A nanobody against acetolactate synthase

This site on a Roseobacteraceae acetolactate synthase posed a mixed chemical problem. Aromatic and aliphatic side chains lay among acids and bases, so a binder had to cover greasy surface while compensating the polar groups it cut off from water. All structures and outcomes here were computed, and none was measured in an assay.

Target sequence: MSFVAAFAFTASFAVHPVIEVPSGQPLELYEVLVDEVGAEAWVRFRFLAPDISRLGGTVSFADAEGDLAYLCAQVALPYLSEFALSADVVAVTLLDRPVEFGQSDPDATQFIDVFRVTSGSCIWEGL

Starting nanobody: QVQLQESGGGLVQPGGSLRLSCAASGLTSRNYYMSWYRQAPGKERELVATTRSLGDTVQYADSVKGRFTISRDNAKNTVSLQMNSLKPEDTAVYYCNLRDFPNELETNYWGQGTQVTVSS

Folding the sequences together gives this model.
Amino acid sequence: MSFVAAFAFTASFAVHPVIEVPSGQPLELYEVLVDEVGAEAWVRFRFLAPDISRLGGTVSFADAEGDLAYLCAQVALPYLSEFALSADVVAVTLLDRPVEFGQSDPDATQFIDVFRVTSGSCIWEGL
Amino acid sequence: QVQLQESGGGLVQPGGSLRLSCAASGLTSRNYYMSWYRQAPGKERELVATTRSLGDTVQYADSVKGRFTISRDNAKNTVSLQMNSLKPEDTAVYYCNLRDFPNELETNYWGQGTQVTVSS
Repeated sequence: MSFVAAFAFTASFAVHPVIEVPSGQPLELYEVLVDEVGAEAWVRFRFLAPDISRLGGTVSFADAEGDLAYLCAQVALPYLSEFALSADVVAVTLLDRPVEFGQSDPDATQFIDVFRVTSGSCIWEGL
Repeated sequence: QVQLQESGGGLVQPGGSLRLSCAASGLTSRNYYMSWYRQAPGKERELVATTRSLGDTVQYADSVKGRFTISRDNAKNTVSLQMNSLKPEDTAVYYCNLRDFPNELETNYWGQGTQVTVSS
């Protein structure tokens, strides 16, 4: 049985540098949520990435696969350290438009990967 | 809704090969993980191999690396596990798993399992 306790911590802190990802696509951090899935602490990093859109976007999942891992390592882990957050799992989500967490939008495109956080590393295990 | 059907299990001698298949039906999602797990009598279920529905990333349990190969056929929503150089320790019920993230929320689907027995 999953317990979902979402704590919305909006990115109202200091301006971050431009996020440069391997694909070169534009994206920005939209929302960081603290969550609990089963007995595990999850921290969800949600990014707006308009170019993944099914309706004219040029970035496929294959193009963005490296971006997801990169964002975990280069954005999520430093963020966790800066704000003293603990996570068993980091979820990285790209969305082509703003969508409330857990809500359905049939026109929205979502790319998501989840990573286990171990010894300062993001590990994709196919959880 | 989503249903998984495994096939390809059986009895094989040590050193032999088997190929498992898992077909997914009722799937509306494009971004999901498909995996094989196994459970031997008296043991916990363990991950064997996993792949994404999209992209090229795969992962294997250390105990099967170099002997097992996971592959997928997206036109048929099917994942397969080629098992070579089978050992008695590979004897287990093998389960197909599909892990989806509808609206970012994790949902797991499981097949009924297929028996693999490695014995002389």

Numbering runs sequentially along each chain, not by an antibody scheme.

Trial 1 changed binder arginine 52 to glutamine in CDR2. The arginine had touched target Phe61 and Trp124 and formed salt bridges with Glu65 and Asp113. Predicted binding verdict: improved, and this became the running best. Gln52 kept Phe61 and hydrogen-bonded to Asp113, while the binder's Asp56 backbone bonded to Glu65, bringing like charges close. Burying arginine may have cost more than its salt bridges repaid.

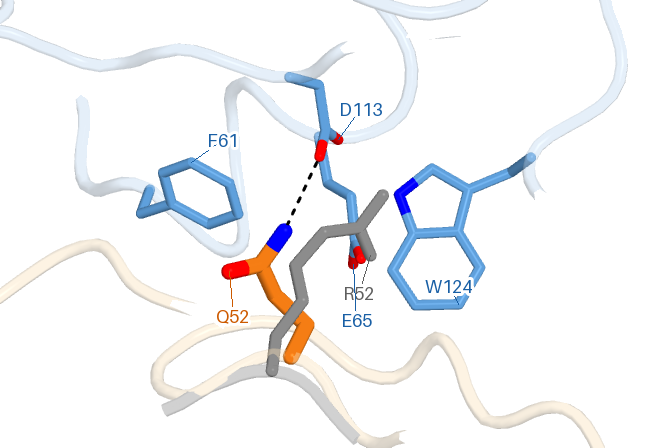
Arginine 52 to glutamine, old side chain gray and new orange, with target Phe61, Glu65, Asp113 and Trp124 in blue. In every panel, a dashed line is a polar contact in that particular model; some don't hold up in repeat predictions, and the text doesn't count them.

Trial 2 changed threonine 50 to aspartate and glycine 55 to serine in CDR2, and asparagine 103 to leucine in CDR3. Thr50 had touched target Trp124 and Gly126, Gly55 very little, and Asn103 the target's Gly102 to Ser104 loop. Consider this trio: relative to the running best, predicted affinity was greatly lowered. Ser55 bonded to target Glu65 and Leu103 kept the loop, but Asp50 lost Gly126. A carboxylate against tryptophan was one plausible cost.

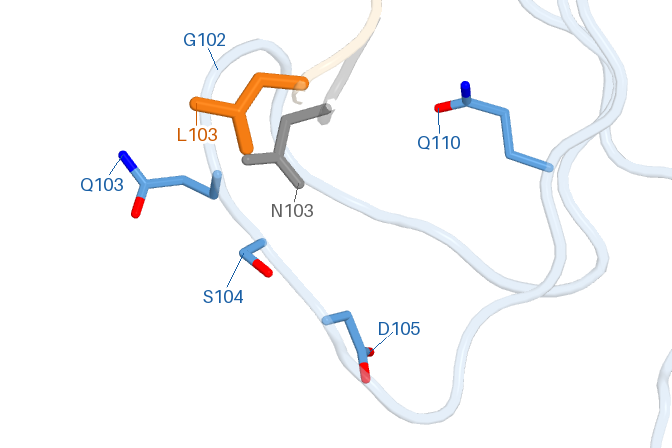
Asparagine 103 to leucine, with target Gly102, Gln103 and Ser104.

Trial 3 changed methionine 34 to threonine in CDR1, and leucine 54 to glutamine and threonine 57 to serine in CDR2. Met34 had lacked lasting contact, Leu54 had touched target Phe61, and Thr57 had engaged Glu65 and Trp124. The variant's modelled binding outperformed the running best, and all three were kept. These positions retained their partners, while binder Asn31 shifted its hydrogen bond from the target's Ile112 backbone to Gln110's. The contacts did not clearly explain the gain.

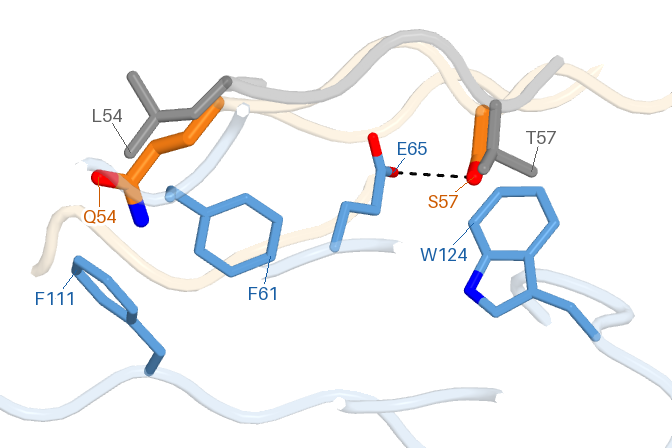
Threonine 57 to serine and leucine 54 to glutamine, with target Phe61, Glu65 and Trp124.

Trial 4 changed valine 58 to threonine in CDR2 and arginine 99 to lysine in CDR3. Val58 had grazed target Trp124, and Arg99 had bonded to the Leu127 backbone. Computed binding verdict for the pair: worsened. Both replacements kept those contacts, but binder Tyr33 lost target Val114, suggesting an indirect cost.

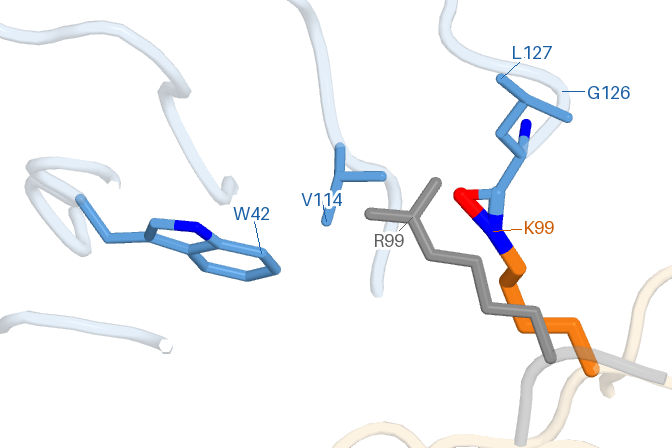
Arginine 99 to lysine, with target Trp42, Val114 and Leu127.

Trial 5 changed glycine 55 to tyrosine and, in CDR3, leucine 105 to alanine. Gly55 had skimmed target Phe61 and Glu65, and Leu105 had covered target Phe101 and Gly102. Taking these together, predicted affinity fell far below the running best. Tyr55 bonded to target Asp113 and Trp124, but binder Gln52 lost Phe61 and Asp113, and Ala105 made no lasting contact. The ring probably displaced a useful neighbour, and alanine seemed too short.

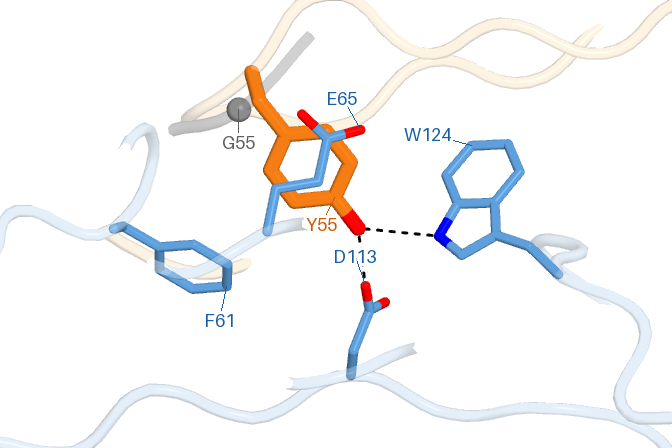
Glycine 55 to tyrosine, with target Phe61, Glu65, Asp113 and Trp124.

Trial 6 changed glutamine 52 to arginine, aspartate 56 to serine and arginine 99 to lysine. The old residues had bonded to target Asp113, Glu65 and Leu127, respectively. This variant's modelled binding underperformed the running best. Arg52 regained its salt bridges and Ser56 removed the like-charge pairing, but binder Tyr33 loosened from target Val114. Earlier trials made Arg52 and Lys99 the likelier culprits.

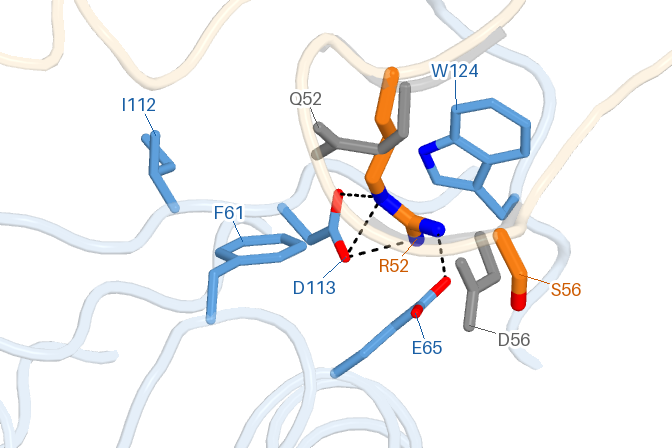
Glutamine 52 to arginine and aspartate 56 to serine, with target Phe61, Glu65 and Asp113.

Trial 7 changed aspartate 56 to serine and, in CDR3, proline 102 to leucine. Asp56 had sat beside target Glu65, and Pro102 had lacked a stable partner. Predicted binding verdict: improved, and both were carried forward. Ser56 kept the backbone bond to Glu65 and added one from its hydroxyl, while Leu102 stayed unengaged. Trading repulsion for a hydrogen bond probably helped, though losing proline could also have mattered.

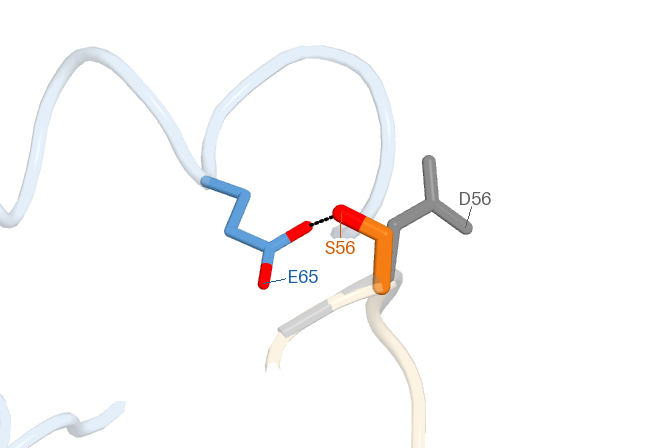
Aspartate 56 to serine, with target Glu65.

Trial 8 changed glutamine 54 to proline, at a position resting against target Phe61. Consider this lone mutation: relative to the running best, computed affinity was sharply lowered. Pro54 still touched Phe61, but binder Asn31 lost its bond to target Gln110, and binder Arg30 approached target Arg54. Proline's constrained backbone may have distorted CDR2.

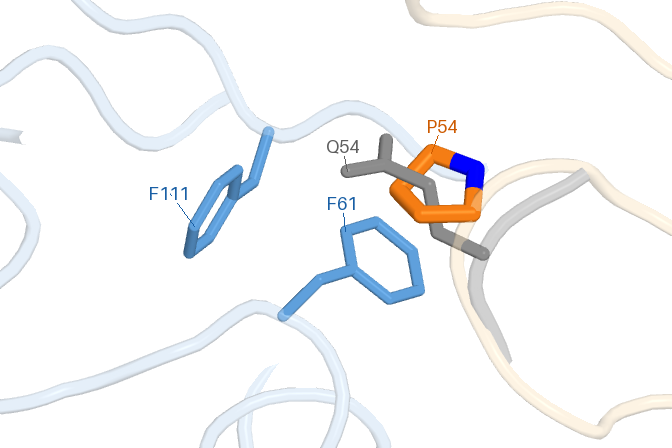
Glutamine 54 to proline, with target Phe61 and Phe111.

Trial 9 changed tyrosine 33 to threonine in CDR1 and phenylalanine 101 to isoleucine in CDR3. Tyr33 had hydrogen-bonded to target Asp113, Trp124 and the Val114 backbone, and the phenylalanine had covered Ile112 and Val114. The variant's predicted binding trailed the running best badly. The nanobody adopted a different pose, with Thr33 disengaged and Ile101 against target Val37 and Trp42. One or both rings had probably anchored the original orientation.

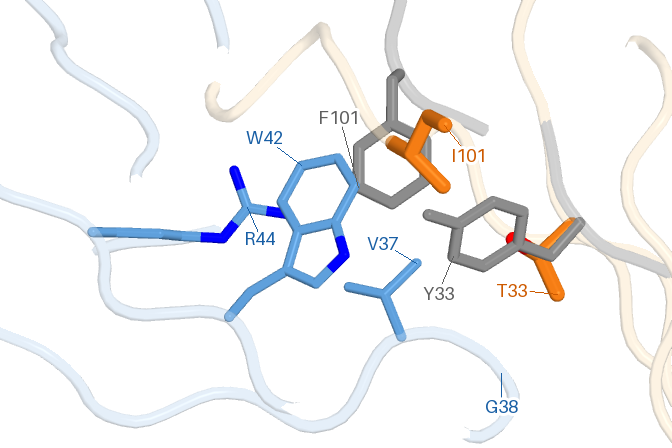
Tyrosine 33 to threonine and phenylalanine 101 to isoleucine, the old binder overlaid on the new pose, with target Val37, Trp42 and Arg44.

Trial 10 changed glutamate 104 to aspartate in CDR3. Glu104 had formed a salt bridge with target Arg46 and a hydrogen bond with Thr93. Modelled binding verdict for the shorter acid: greatly worsened. Asp104 kept the bridge and bonded to target Gln110 but lost Thr93, suggesting that reach mattered as well as charge.

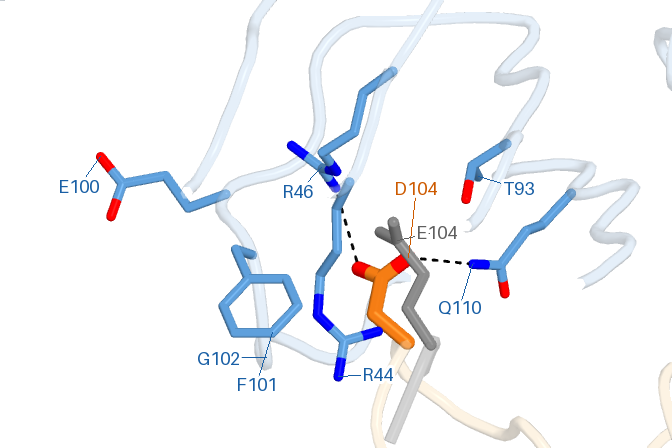
Glutamate 104 to aspartate, with target Arg44, Arg46, Thr93 and Gln110.

Trial 11 changed threonine 51 to serine and serine 56 to glycine in CDR2. Thr51 had brushed target Trp124, and Ser56 had bonded to Glu65. For this pair, predicted affinity was neither appreciably raised nor lowered, and the running best stood. Ser51 stayed peripheral and Gly56 kept the backbone bond, so the hydroxyl at 56 appeared dispensable.

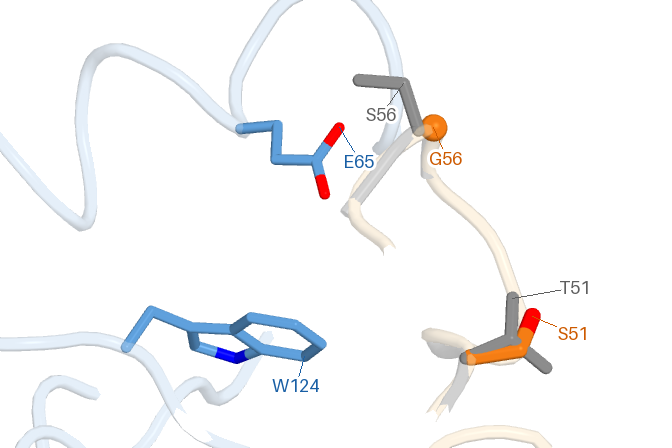
Serine 56 to glycine and threonine 51 to serine, with target Glu65 and Trp124.

Trial 12 changed asparagine 31 to alanine, tyrosine 33 to phenylalanine and asparagine 103 to glycine. Asn31 had engaged target Gln110 and Ile112, Tyr33 the Asp113, Val114 and Trp124 cluster, and Asn103 the Gly102 loop. The variant's computed binding fell far short of the running best. Ala31 nearly lost contact, Phe33 made no hydrogen bonds, and Gly103 held only the target's Gly102 backbone. Removing these polar groups probably hurt.

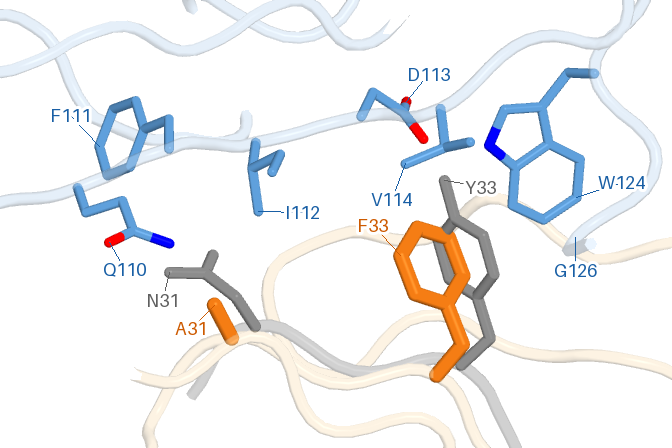
Tyrosine 33 to phenylalanine and asparagine 31 to alanine, with target Gln110, Ile112, Asp113 and Trp124.

Trial 13 changed glycine 55 to leucine, where there had been only glancing contact with target Phe61 and Glu65. Predicted binding verdict: much worsened. Leu55 lay against both, but binder Tyr33 lost its bond to target Trp124, and binder Gln52 its bond to Asp113. As with tyrosine here, crowding seemed likely.

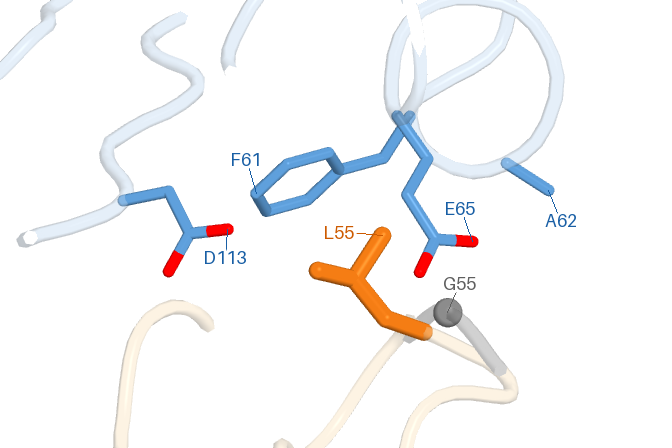
Glycine 55 to leucine, with target Phe61, Glu65 and Asp113.

Trial 14 changed threonine 50 to serine, phenylalanine 101 to leucine and glutamate 104 to valine. Their respective target partners had included Trp124 and Gly126, Ile112 and Val114, and Arg46 and Thr93. Consider the combination: relative to the running best, modelled affinity was lowered. Ser50 added a bond to the Gly126 backbone, but Leu101 lost Val114, and Val104 touched only target Phe101. The losses apparently outweighed the new bond.

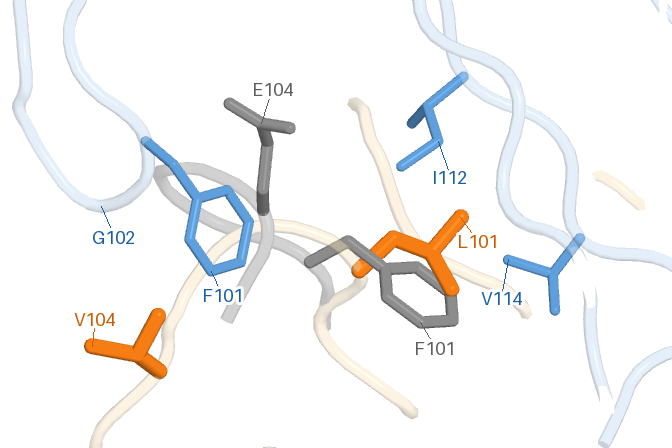
Glutamate 104 to valine and phenylalanine 101 to leucine, the old binder overlaid on the new pose, with target Phe101, Ile112 and Val114.

Trial 15 changed tyrosine 33 to arginine and glutamate 104 to phenylalanine. Tyr33 had bonded to target Asp113, Val114 and Trp124, and Glu104 to Arg46 and Thr93. The variant's predicted binding greatly underperformed the running best. Arg33 formed a salt bridge with Asp113 but no hydrogen bond to Trp124, and Phe104 touched only target Phe101 and Gly102. The new ion pair presumably could not replace the lost polar contacts.

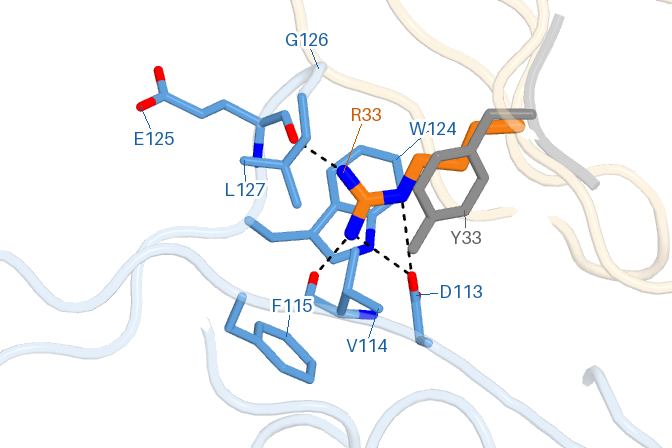
Tyrosine 33 to arginine, with target Asp113, Val114, Trp124 and Glu125.

Trial 16 changed phenylalanine 101 to asparagine, asparagine 103 to threonine and leucine 105 to glycine. Together these had covered target Ile112, Val114 and the Phe101 to Ser104 loop. Computed binding verdict: severely worsened. The nanobody could not be placed reliably, so its new contacts were unknown. Stripping hydrophobic surface from CDR3 was a plausible cause.

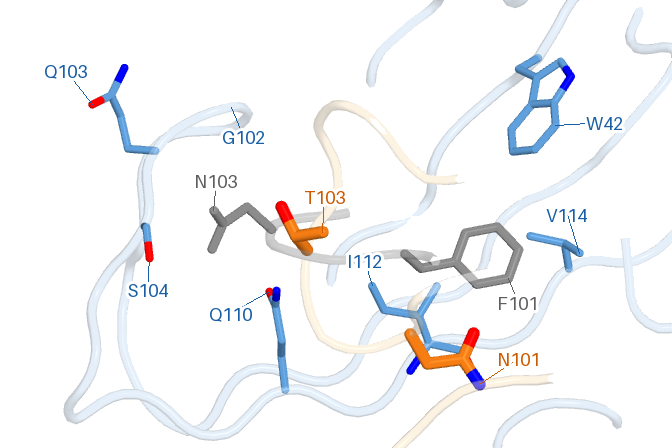
Phenylalanine 101 to asparagine and asparagine 103 to threonine, with target Gly102, Gln103, Ile112 and Val114.

Trial 17 changed tyrosine 33 to phenylalanine and serine 56 to threonine. Tyr33 had bonded to target Asp113, Val114 and Trp124, and Ser56 to Glu65. With both mutations, predicted affinity dropped far below the running best. Phe33 touched the same residues without hydrogen bonds. Thr56 still bonded to Glu65, but the binder's backbone bonds from 56 and 57 vanished. Either the missing tyrosine hydroxyl or threonine's branching could have been responsible.

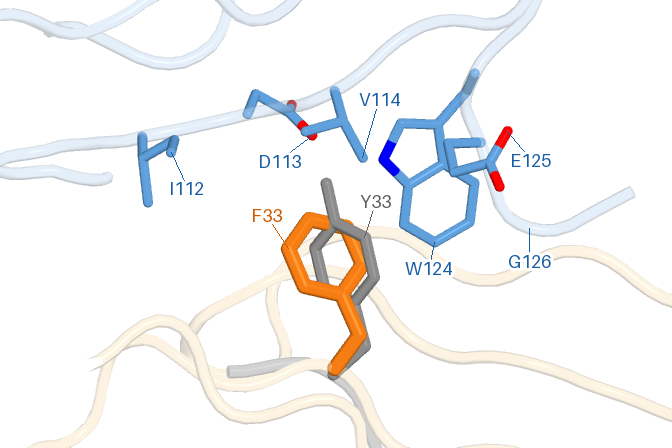
Tyrosine 33 to phenylalanine, with target Asp113, Val114 and Trp124.

The overall best came from trial 7 and was predicted to bind far better than the start, with a confidently modelled interface. Its new residues were Thr34, Gln52, Gln54, Ser56, Ser57 and Leu102.

Final nanobody: QVQLQESGGGLVQPGGSLRLSCAASGLTSRNYYTSWYRQAPGKERELVATTQSQGSSVQYADSVKGRFTISRDNAKNTVSLQMNSLKPEDTAVYYCNLRDFLNELETNYWGQGTQVTVSS

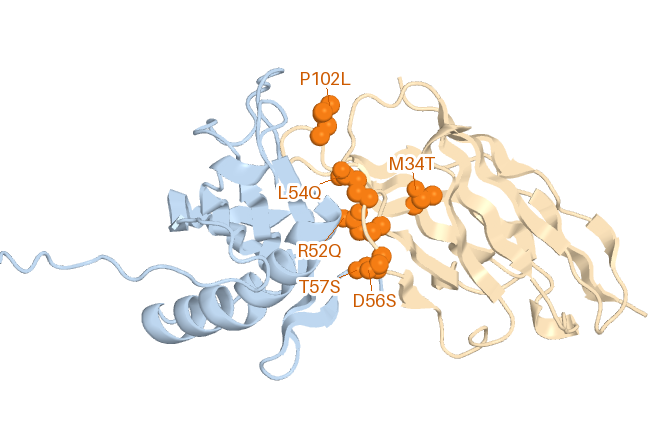
The final complex, target pale blue and binder pale orange, with side chains that differ from the start as orange spheres.

The predictions favored a binder with tyrosine at 33, offering both ring and hydroxyl to target Asp113, Val114 and Trp124, and glutamate at 104, long enough to reach target Arg46 and Thr93. Hydrophobic binder Phe101 and Leu105 and polar Asn31 and Asn103 supported the interface, though none was tested alone. In CDR2, the models preferred glutamine over arginine at 52, and small neutral residues at 56 and 57 facing target Glu65. They argued against any side chain tried at 55, proline at 54, a shorter acid at 104, and new contacts gained at the expense of the hydrogen bonds around target Asp113.